Our starting design is an 88-residue minibinder, modelled with its third and fourth helices and the loop between them lying against the target, a putative Se/S carrier protein-like domain-containing protein from Bacillota.

Here is the target: MNLDSYYVATFYSTNYALKCEKILKTKNLNIKLIPVPRQVSSNCGLAARFSPECLSIFLDLCKEGTIEVEGVYSVEKDGKSLTFTELDLT

And here is the starting binder: PNIFIEMIFNKLRKYPDFGLSEKELEEYRKEVDEEFESFKKEDRGEASEILGGYGSMPKNYELESKEELIDFLENMIRDLRKLRKELQ

Structure prediction before any mutation:
């Protein structure tokens, strides 16, 4: 957790999260599964964290249907708290 | 006892430096066991799929703090409770 800003993707189920992680590792993208932060509402308690340099590729994979996510949030540190902003994926 | 619960808690014993004692982990284990046993037999397949997801942690998934360990445990329990409510 050394990043000042990062992204969190949520999933419909744990199977979606595991499938996402497996696919992204074959593409050599640096992703880590984490427990969903309490500030984020999700159907599933597992989420994926990734750094800003991965965002463009991540979103392209979502658009082409290679991975399927419930939502994506940008996370920024604001003093002692974190600010979560849901991205518009439409 | 569910096989995925055993797998999960065996893996979690590998994080003793976070400050959760064996007693604290056993208390969480009992809570997870109780939540699983509260499912009807016909619903336990779906409950096991949730537990299988948590037990199938990827090779590079590592809990990095006590807060993540607690979140892992609490999220797992919450997912089970949510599923049971949906199936009622």
């Amino acid at each position: 957790m050394n990043l000042d800003s990062y992204y969190v993707a949520t999933f419909y189920s744990t199977n979606y999260a595991l499938k996402c992680e497996k696919i992204l590792k074959t593409k050599n993208l640096n992703i880590k599964l984490i427990p969903v932060p309490r500030q984020v509402s999700s159907n599933c308690g597992l989420a994926a964290r990734f750094s800003p340099e991965c965002l463009s590729i991540f979103l392209d994979l979502c658009k082409e249907g290679t991975i399927e996510v419930e939502g994506v949030y940008s996370v920024e540190k604001d003093g002692k708290s974190l600010t979560f902003t849901e991205l518009d994926l439409t | 006892p569910n096989i995925f619960i055993e797998m999960i808690f065996n893996k979690l014993r590998k994080y003793p430096d976070f400050g959760l004692s064996e007693k604290e982990l056993e208390e969480y284990r009992k809570e997870v066991d109780e939540e699983f046993e509260s499912f009807k037999k016909e619903d336990r397949g779906e409950a096991s799929e949730i537990l299988g997801g948590y037990g199938s942690m990827p090779k590079n998934y590592e809990l990095e703090s006590k807060e993540e360990l607690i979140d892992f445990l609490e999220n797992m329990i919450r997912d089970l409770r949510k599923l049971r409510k949906e199936l009622q």

From the binder's third helix, Y54 rests against target T14, G45 and L46. In the loop, Y61 leans on target L33, while E62 and E64 engage target K32. Along the fourth helix, D71 and F72 meet target P35, and N75, D79 and K82 hydrogen-bond to the backbone of a target loop, at V36, G45 and N43.

Every structure and outcome we will see comes from computer prediction, and none is a laboratory measurement. Each trial builds on the best design up to that point, the parent sequence.

## Trial 1: E68K

We begin on the fourth helix with E68K, replacing a glutamate that only grazes target K32 and P35. Predicted binding deteriorates sharply versus the parent sequence. The variant cannot be placed reliably, so we have no new contacts to read. Target K32 and R49 make this neighbourhood positive, and a lysine is plausibly repelled. We keep the starting design.

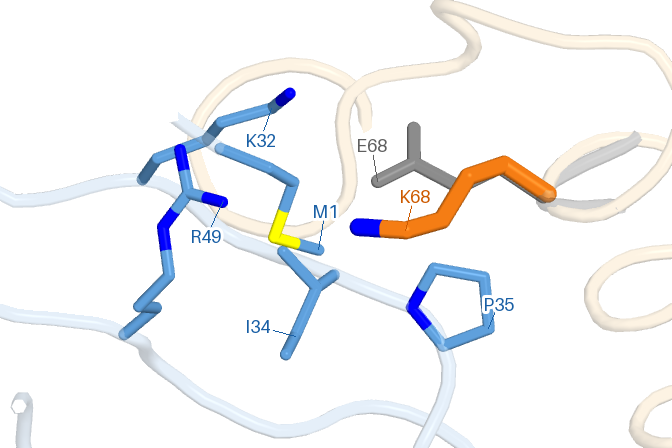
E68K laid onto the parent's pose near target K32, P35 and R49, with the old side chain gray, the new one orange and target residues blue. Dashes in these pictures mark polar contacts in a single prediction; the text follows the consensus of the predictions, so the two can differ.

## Trial 2: P58A, E68K, D79E, K82R

Now we combine P58A, E68K, D79E and K82R. Binder P58 brushes target E21, E68 brushes K32 and P35, and D79 and K82 hydrogen-bond to the backbone of G45 and N43, respectively. With these changes, predicted binding weakens, and no dependable pose emerges. E68K is a suspect, though it does more harm alone, and we cannot separate the other contributions. The set is dropped.

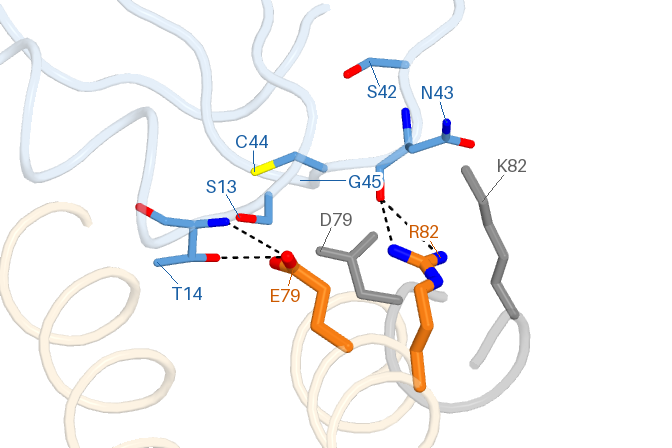
D79E and K82R, shown with target N43, C44 and G45.

## Trial 3: D79N

Binder D79 hydrogen-bonds to the backbone of target G45, and D79N keeps its shape while removing its charge. The substitution greatly reduces predicted affinity, leaving the binder's position uncertain. A carboxylate is a stronger acceptor for a backbone NH than a neutral amide, which may be why the charge matters. Aspartate stays.

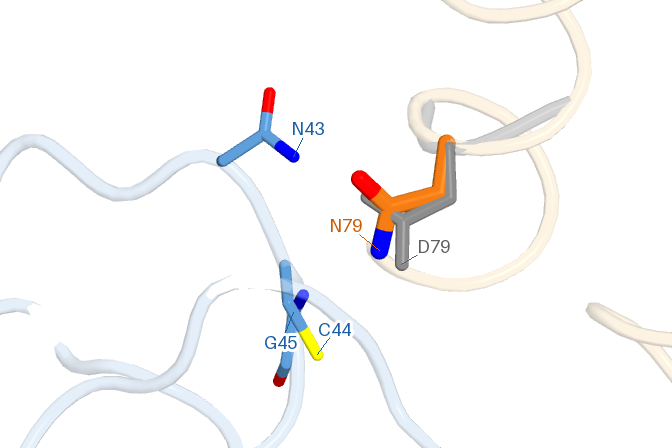
D79N laid onto the parent's pose beside target N43, C44 and G45.

## Trial 4: Y54I, S56A, N60S, F72Y

Next come Y54I, S56A, N60S and F72Y. Binder Y54 lies against target T14, G45 and L46, and F72 against P35; S56 just reaches L18, and N60 skims E21 and I31. Against the parent sequence, this combination likely loses on binding. There is no trustworthy pose, and although altering both aromatic contacts could explain the loss, no single change can take the blame. We discard them all.

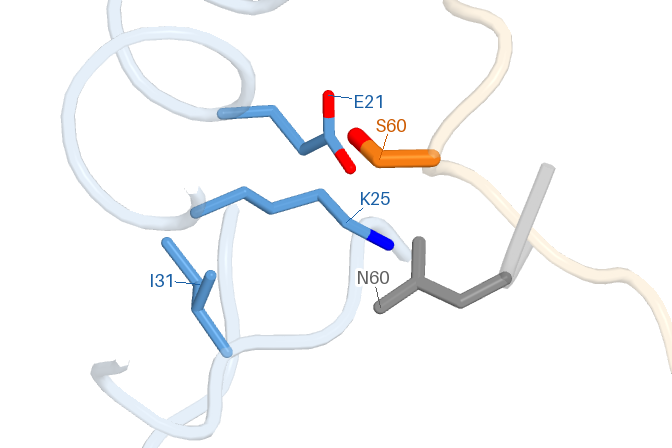
N60S laid onto the parent's pose near target E21, K25 and I31.

## Trial 5: N75M

N75M replaces a binder asparagine that sits against target G45 and hydrogen-bonds to the backbone of both V36 and G45. Predicted binding falls far below that of the parent sequence, with no convincing placement. An amide can both donate and accept hydrogen bonds, so methionine probably leaves those backbone groups without a good partner. We retain N75.

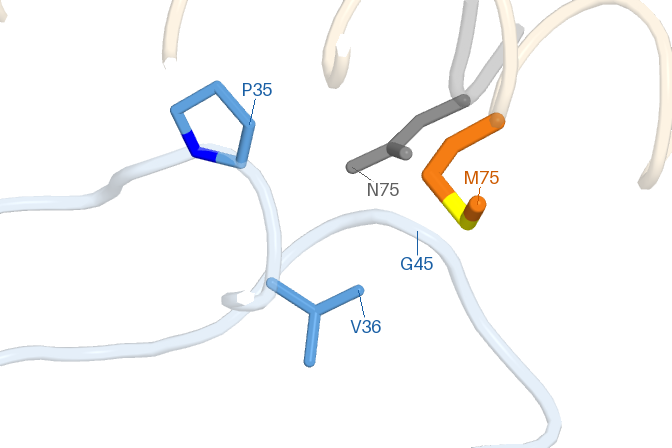
N75M, shown with target P35, V36 and G45.

## Trial 6: N60E

Binder N60 has only fleeting contact with target E21 and I31. With N60E, predicted binding holds steady. The glutamate finds no lasting partner, which suggests that this side chain contributes little. Elsewhere, binder D71 gains a salt bridge to target R38, without an evident net benefit. The parent sequence is unchanged.

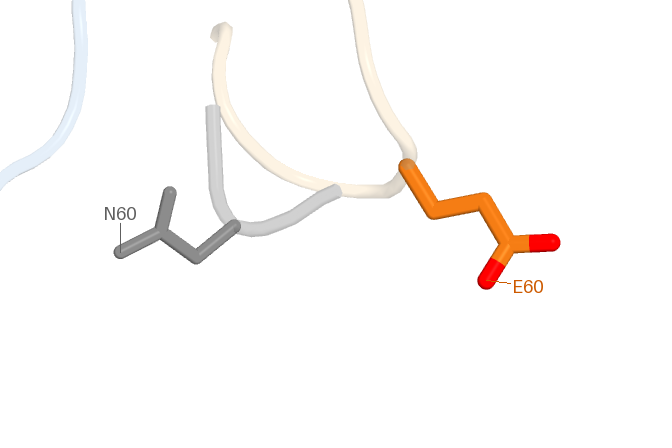
N60E with the old binder laid onto the new pose, and no target residue close enough to be drawn.

## Trial 7: K82T

Binder K82 lies along target N43 and hydrogen-bonds to its backbone; K82T shortens it and removes the charge. The substitution is roughly neutral for predicted affinity. Threonine makes no consistent contact with the target, so the lysine's hydrogen bond appears dispensable, perhaps because water competes for it at the interface's edge. With nothing gained, K82 remains.

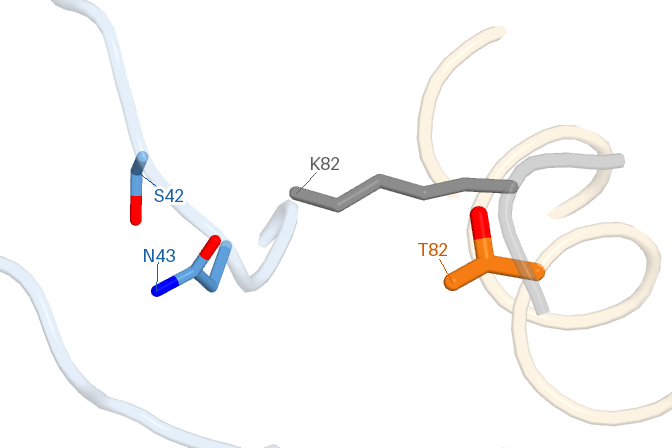
K82T beside target S42 and N43.

## Trial 8: Y54V

Here Y54V is tried alone, replacing the binder ring that covers target T14, G45 and L46. Against the parent sequence, it likely loses on binding, and the model settles on no clear pose. Valine is hydrophobic but short, and probably cannot span that surface. The same reasoning would fit the isoleucine in trial 4. We keep the tyrosine.

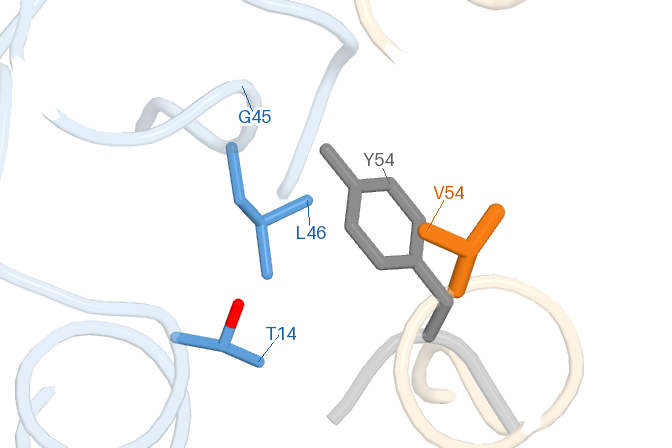
Y54V, shown with target T14, G45 and L46.

## Trial 9: F72K

F72K puts lysine in place of the binder phenylalanine that rests on target P35. Predicted binding deteriorates steeply, and the variant has no reliable placement. Aromatic rings stack well against proline, whereas a flexible, charged side chain is costly to bury. The ring may also support the binder's own fold. F72 stays.

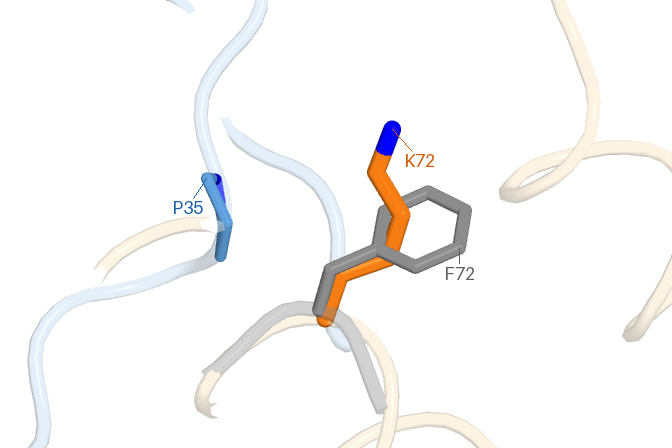
F72K laid onto the parent's pose next to target P35.

## Trial 10: I50S, Y61V, E64W, E68Q

This trial joins I50S, Y61V, E64W and E68Q. Binder I50 grazes target T14, Y61 leans on L33, E64 forms a salt bridge with K32, and E68 lightly contacts K32 and P35. With this set, predicted binding weakens and the pose is unresolved. Removing both acids near target K32 is one possible cause, but the changes are confounded. None is kept.

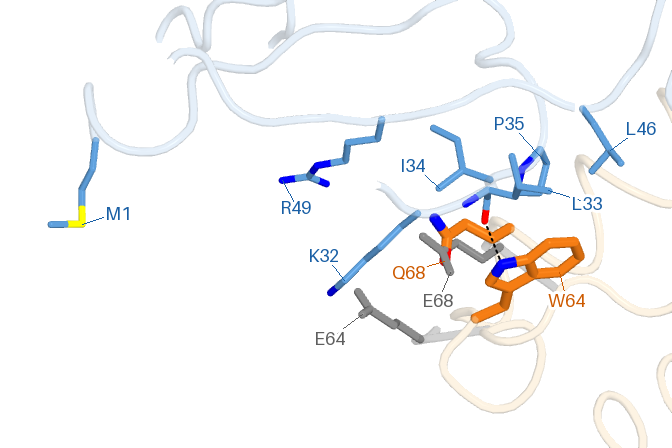
E64W and E68Q, shown with target K32, I34, P35 and R49.

## Trial 11: K82M

We return to binder K82, which contacts target N43 and its backbone, this time with K82M. The substitution leaves predicted affinity about where it is. Methionine merely brushes N43 and loses the hydrogen bond. Together with threonine, it suggests a tolerant position, and we continue with the same parent sequence.

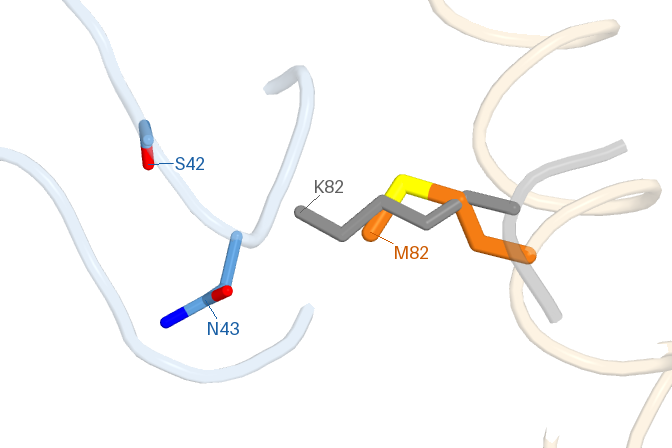
K82M beside target S42 and N43.

## Trial 12: E68G

E68G removes the side chain that skims target K32 and P35. Against the parent sequence, it likely loses on binding, with no secure pose. The loss is smaller than with lysine, as we might expect if removing a helpful negative charge costs less than reversing it. Glycine could also loosen the helix. E68 is retained.

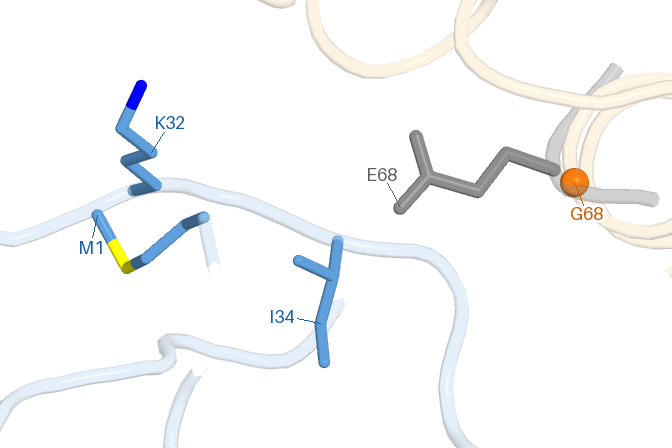
E68G, shown with target M1, K32 and I34.

## Trial 13: D71L

Binder D71 sits against target P35, and D71L gives it a nonpolar side chain of similar shape. Predicted binding improves greatly over the parent sequence. Leucine now nestles against both P35 and R38. Elsewhere, binder E74 gains a salt bridge to target R38, and Y54 a hydrogen bond to the G45 backbone.

Leucine probably suits the proline ring and the arginine's hydrocarbon stem better than a charged aspartate does, while E74 handles the arginine's tip. D71L enters the parent sequence.

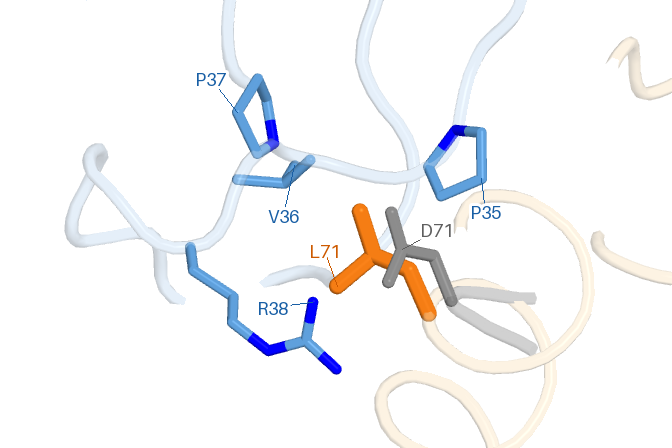
D71L, shown with target P35, V36, P37 and R38.

## Trial 14: E64L

In the binder's loop, E64 forms a salt bridge with target K32. With E64L, predicted binding weakens. The bridge disappears and leucine only grazes P35. Binder N60 gains a hydrogen bond to the target L33 backbone, but Y61 loses contact with L33, L63 loses P35, and binder K59 approaches the like-charged target K25. The salt bridge seems to hold this loop in place, so we keep E64.

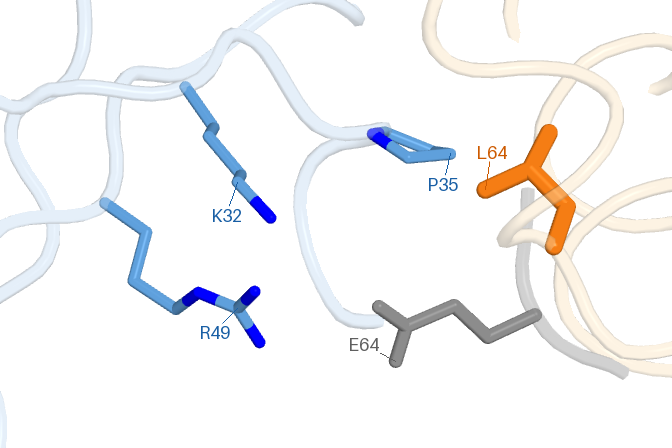
E64L near target K32, P35 and R49.

## Trial 15: G53A

Binder G53, in the third helix, makes marginal contact with target T14, L18 and L46, and G53A adds a methyl group. The substitution enhances predicted affinity. Alanine fits against T14 and L18, although neighbouring Y54 gives up its T14 contact and its hydrogen bond to G45. The methyl probably fills a small gap, and alanine also favors a helix more than glycine does. We carry G53A forward.

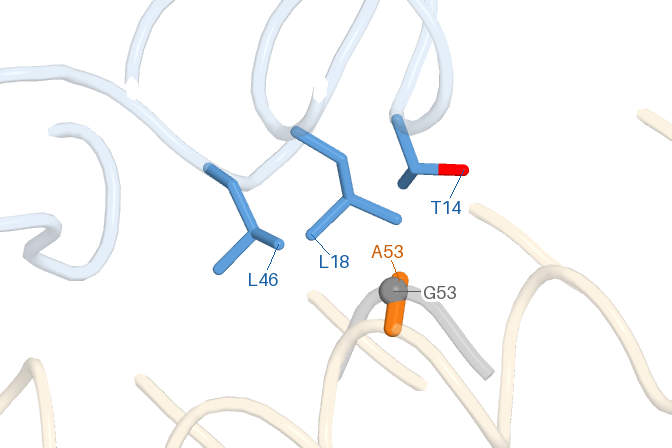
G53A, shown with target T14, L18 and L46.

## Trial 16: K40P, Y61N, E62P, D79E

Now we make K40P, Y61N, E62P and D79E together. Binder K40 has no regular target contact, Y61 rests on L33, E62 now just grazes K32, and D79 touches C44 while hydrogen-bonding to the G45 backbone. Against the parent sequence, this set likely wins on binding.

Binder N61 lies against target K32 and L33, with hydrogen bonds to E21 and the L33 backbone. P62 makes a backbone hydrogen bond to K32, E79 preserves the aspartate's contacts, and Y54 regains its bond to G45. P40 still has no stable partner. A stiffer loop with better polar pairing could explain the gain, but no change is isolated. All are kept.

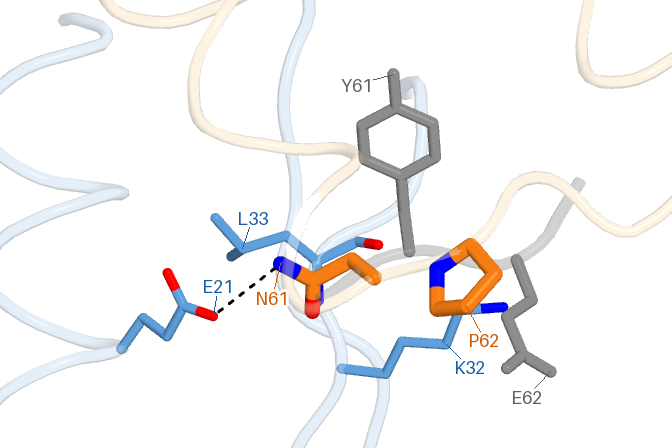
Y61N and E62P, shown with target E21, K32 and L33.

## What this target wants

The best design overall carries K40P, G53A, Y61N, E62P, D71L and D79E. Its interface is modelled with confidence, and its predicted binding is far better than at the start.

Here is its sequence: PNIFIEMIFNKLRKYPDFGLSEKELEEYRKEVDEEFESFPKEDRGEASEILGAYGSMPKNNPLESKEELILFLENMIRELRKLRKELQ

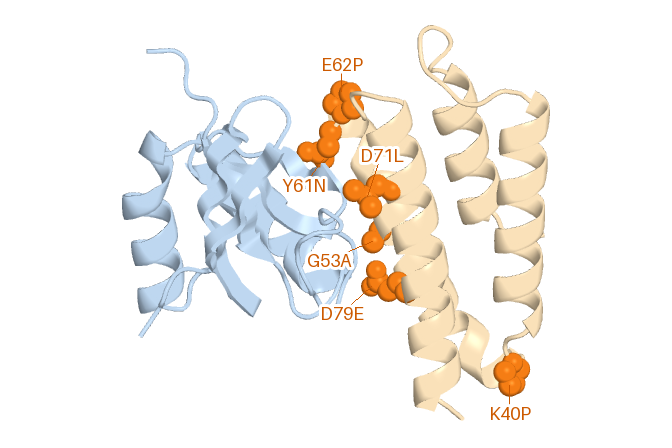
The whole final complex, with the target pale blue, the binder pale orange and the side chains that differ from the start as orange spheres.

The predictions favor nonpolar cover for target P35, led by binder L71 and F72, with L63 and M57 alongside. Near target T14, L18 and L46, they favor alanine at binder position 53 and a large ring at 54.

The target's exposed loop backbone calls for polar partners: asparagine at binder position 75 and an acid at 79. Its positive residues are matched by glutamates, with E64 pairing with K32 and R49, E68 nearby, and E74 pairing with R38. Binder N61 and P62 fit the target strand at K32 and L33, though they are supported only as part of a group. Positions 60 and 82 appear tolerant.

The predictions argue against lysine at 68 or 72, glycine at 68, a short side chain at 54, and losing the charge at 64 or 79. They favor hydrophobic side chains where the target offers a nonpolar surface, and argue against using them to replace the salt bridge at 64 or the hydrogen bonds at 75.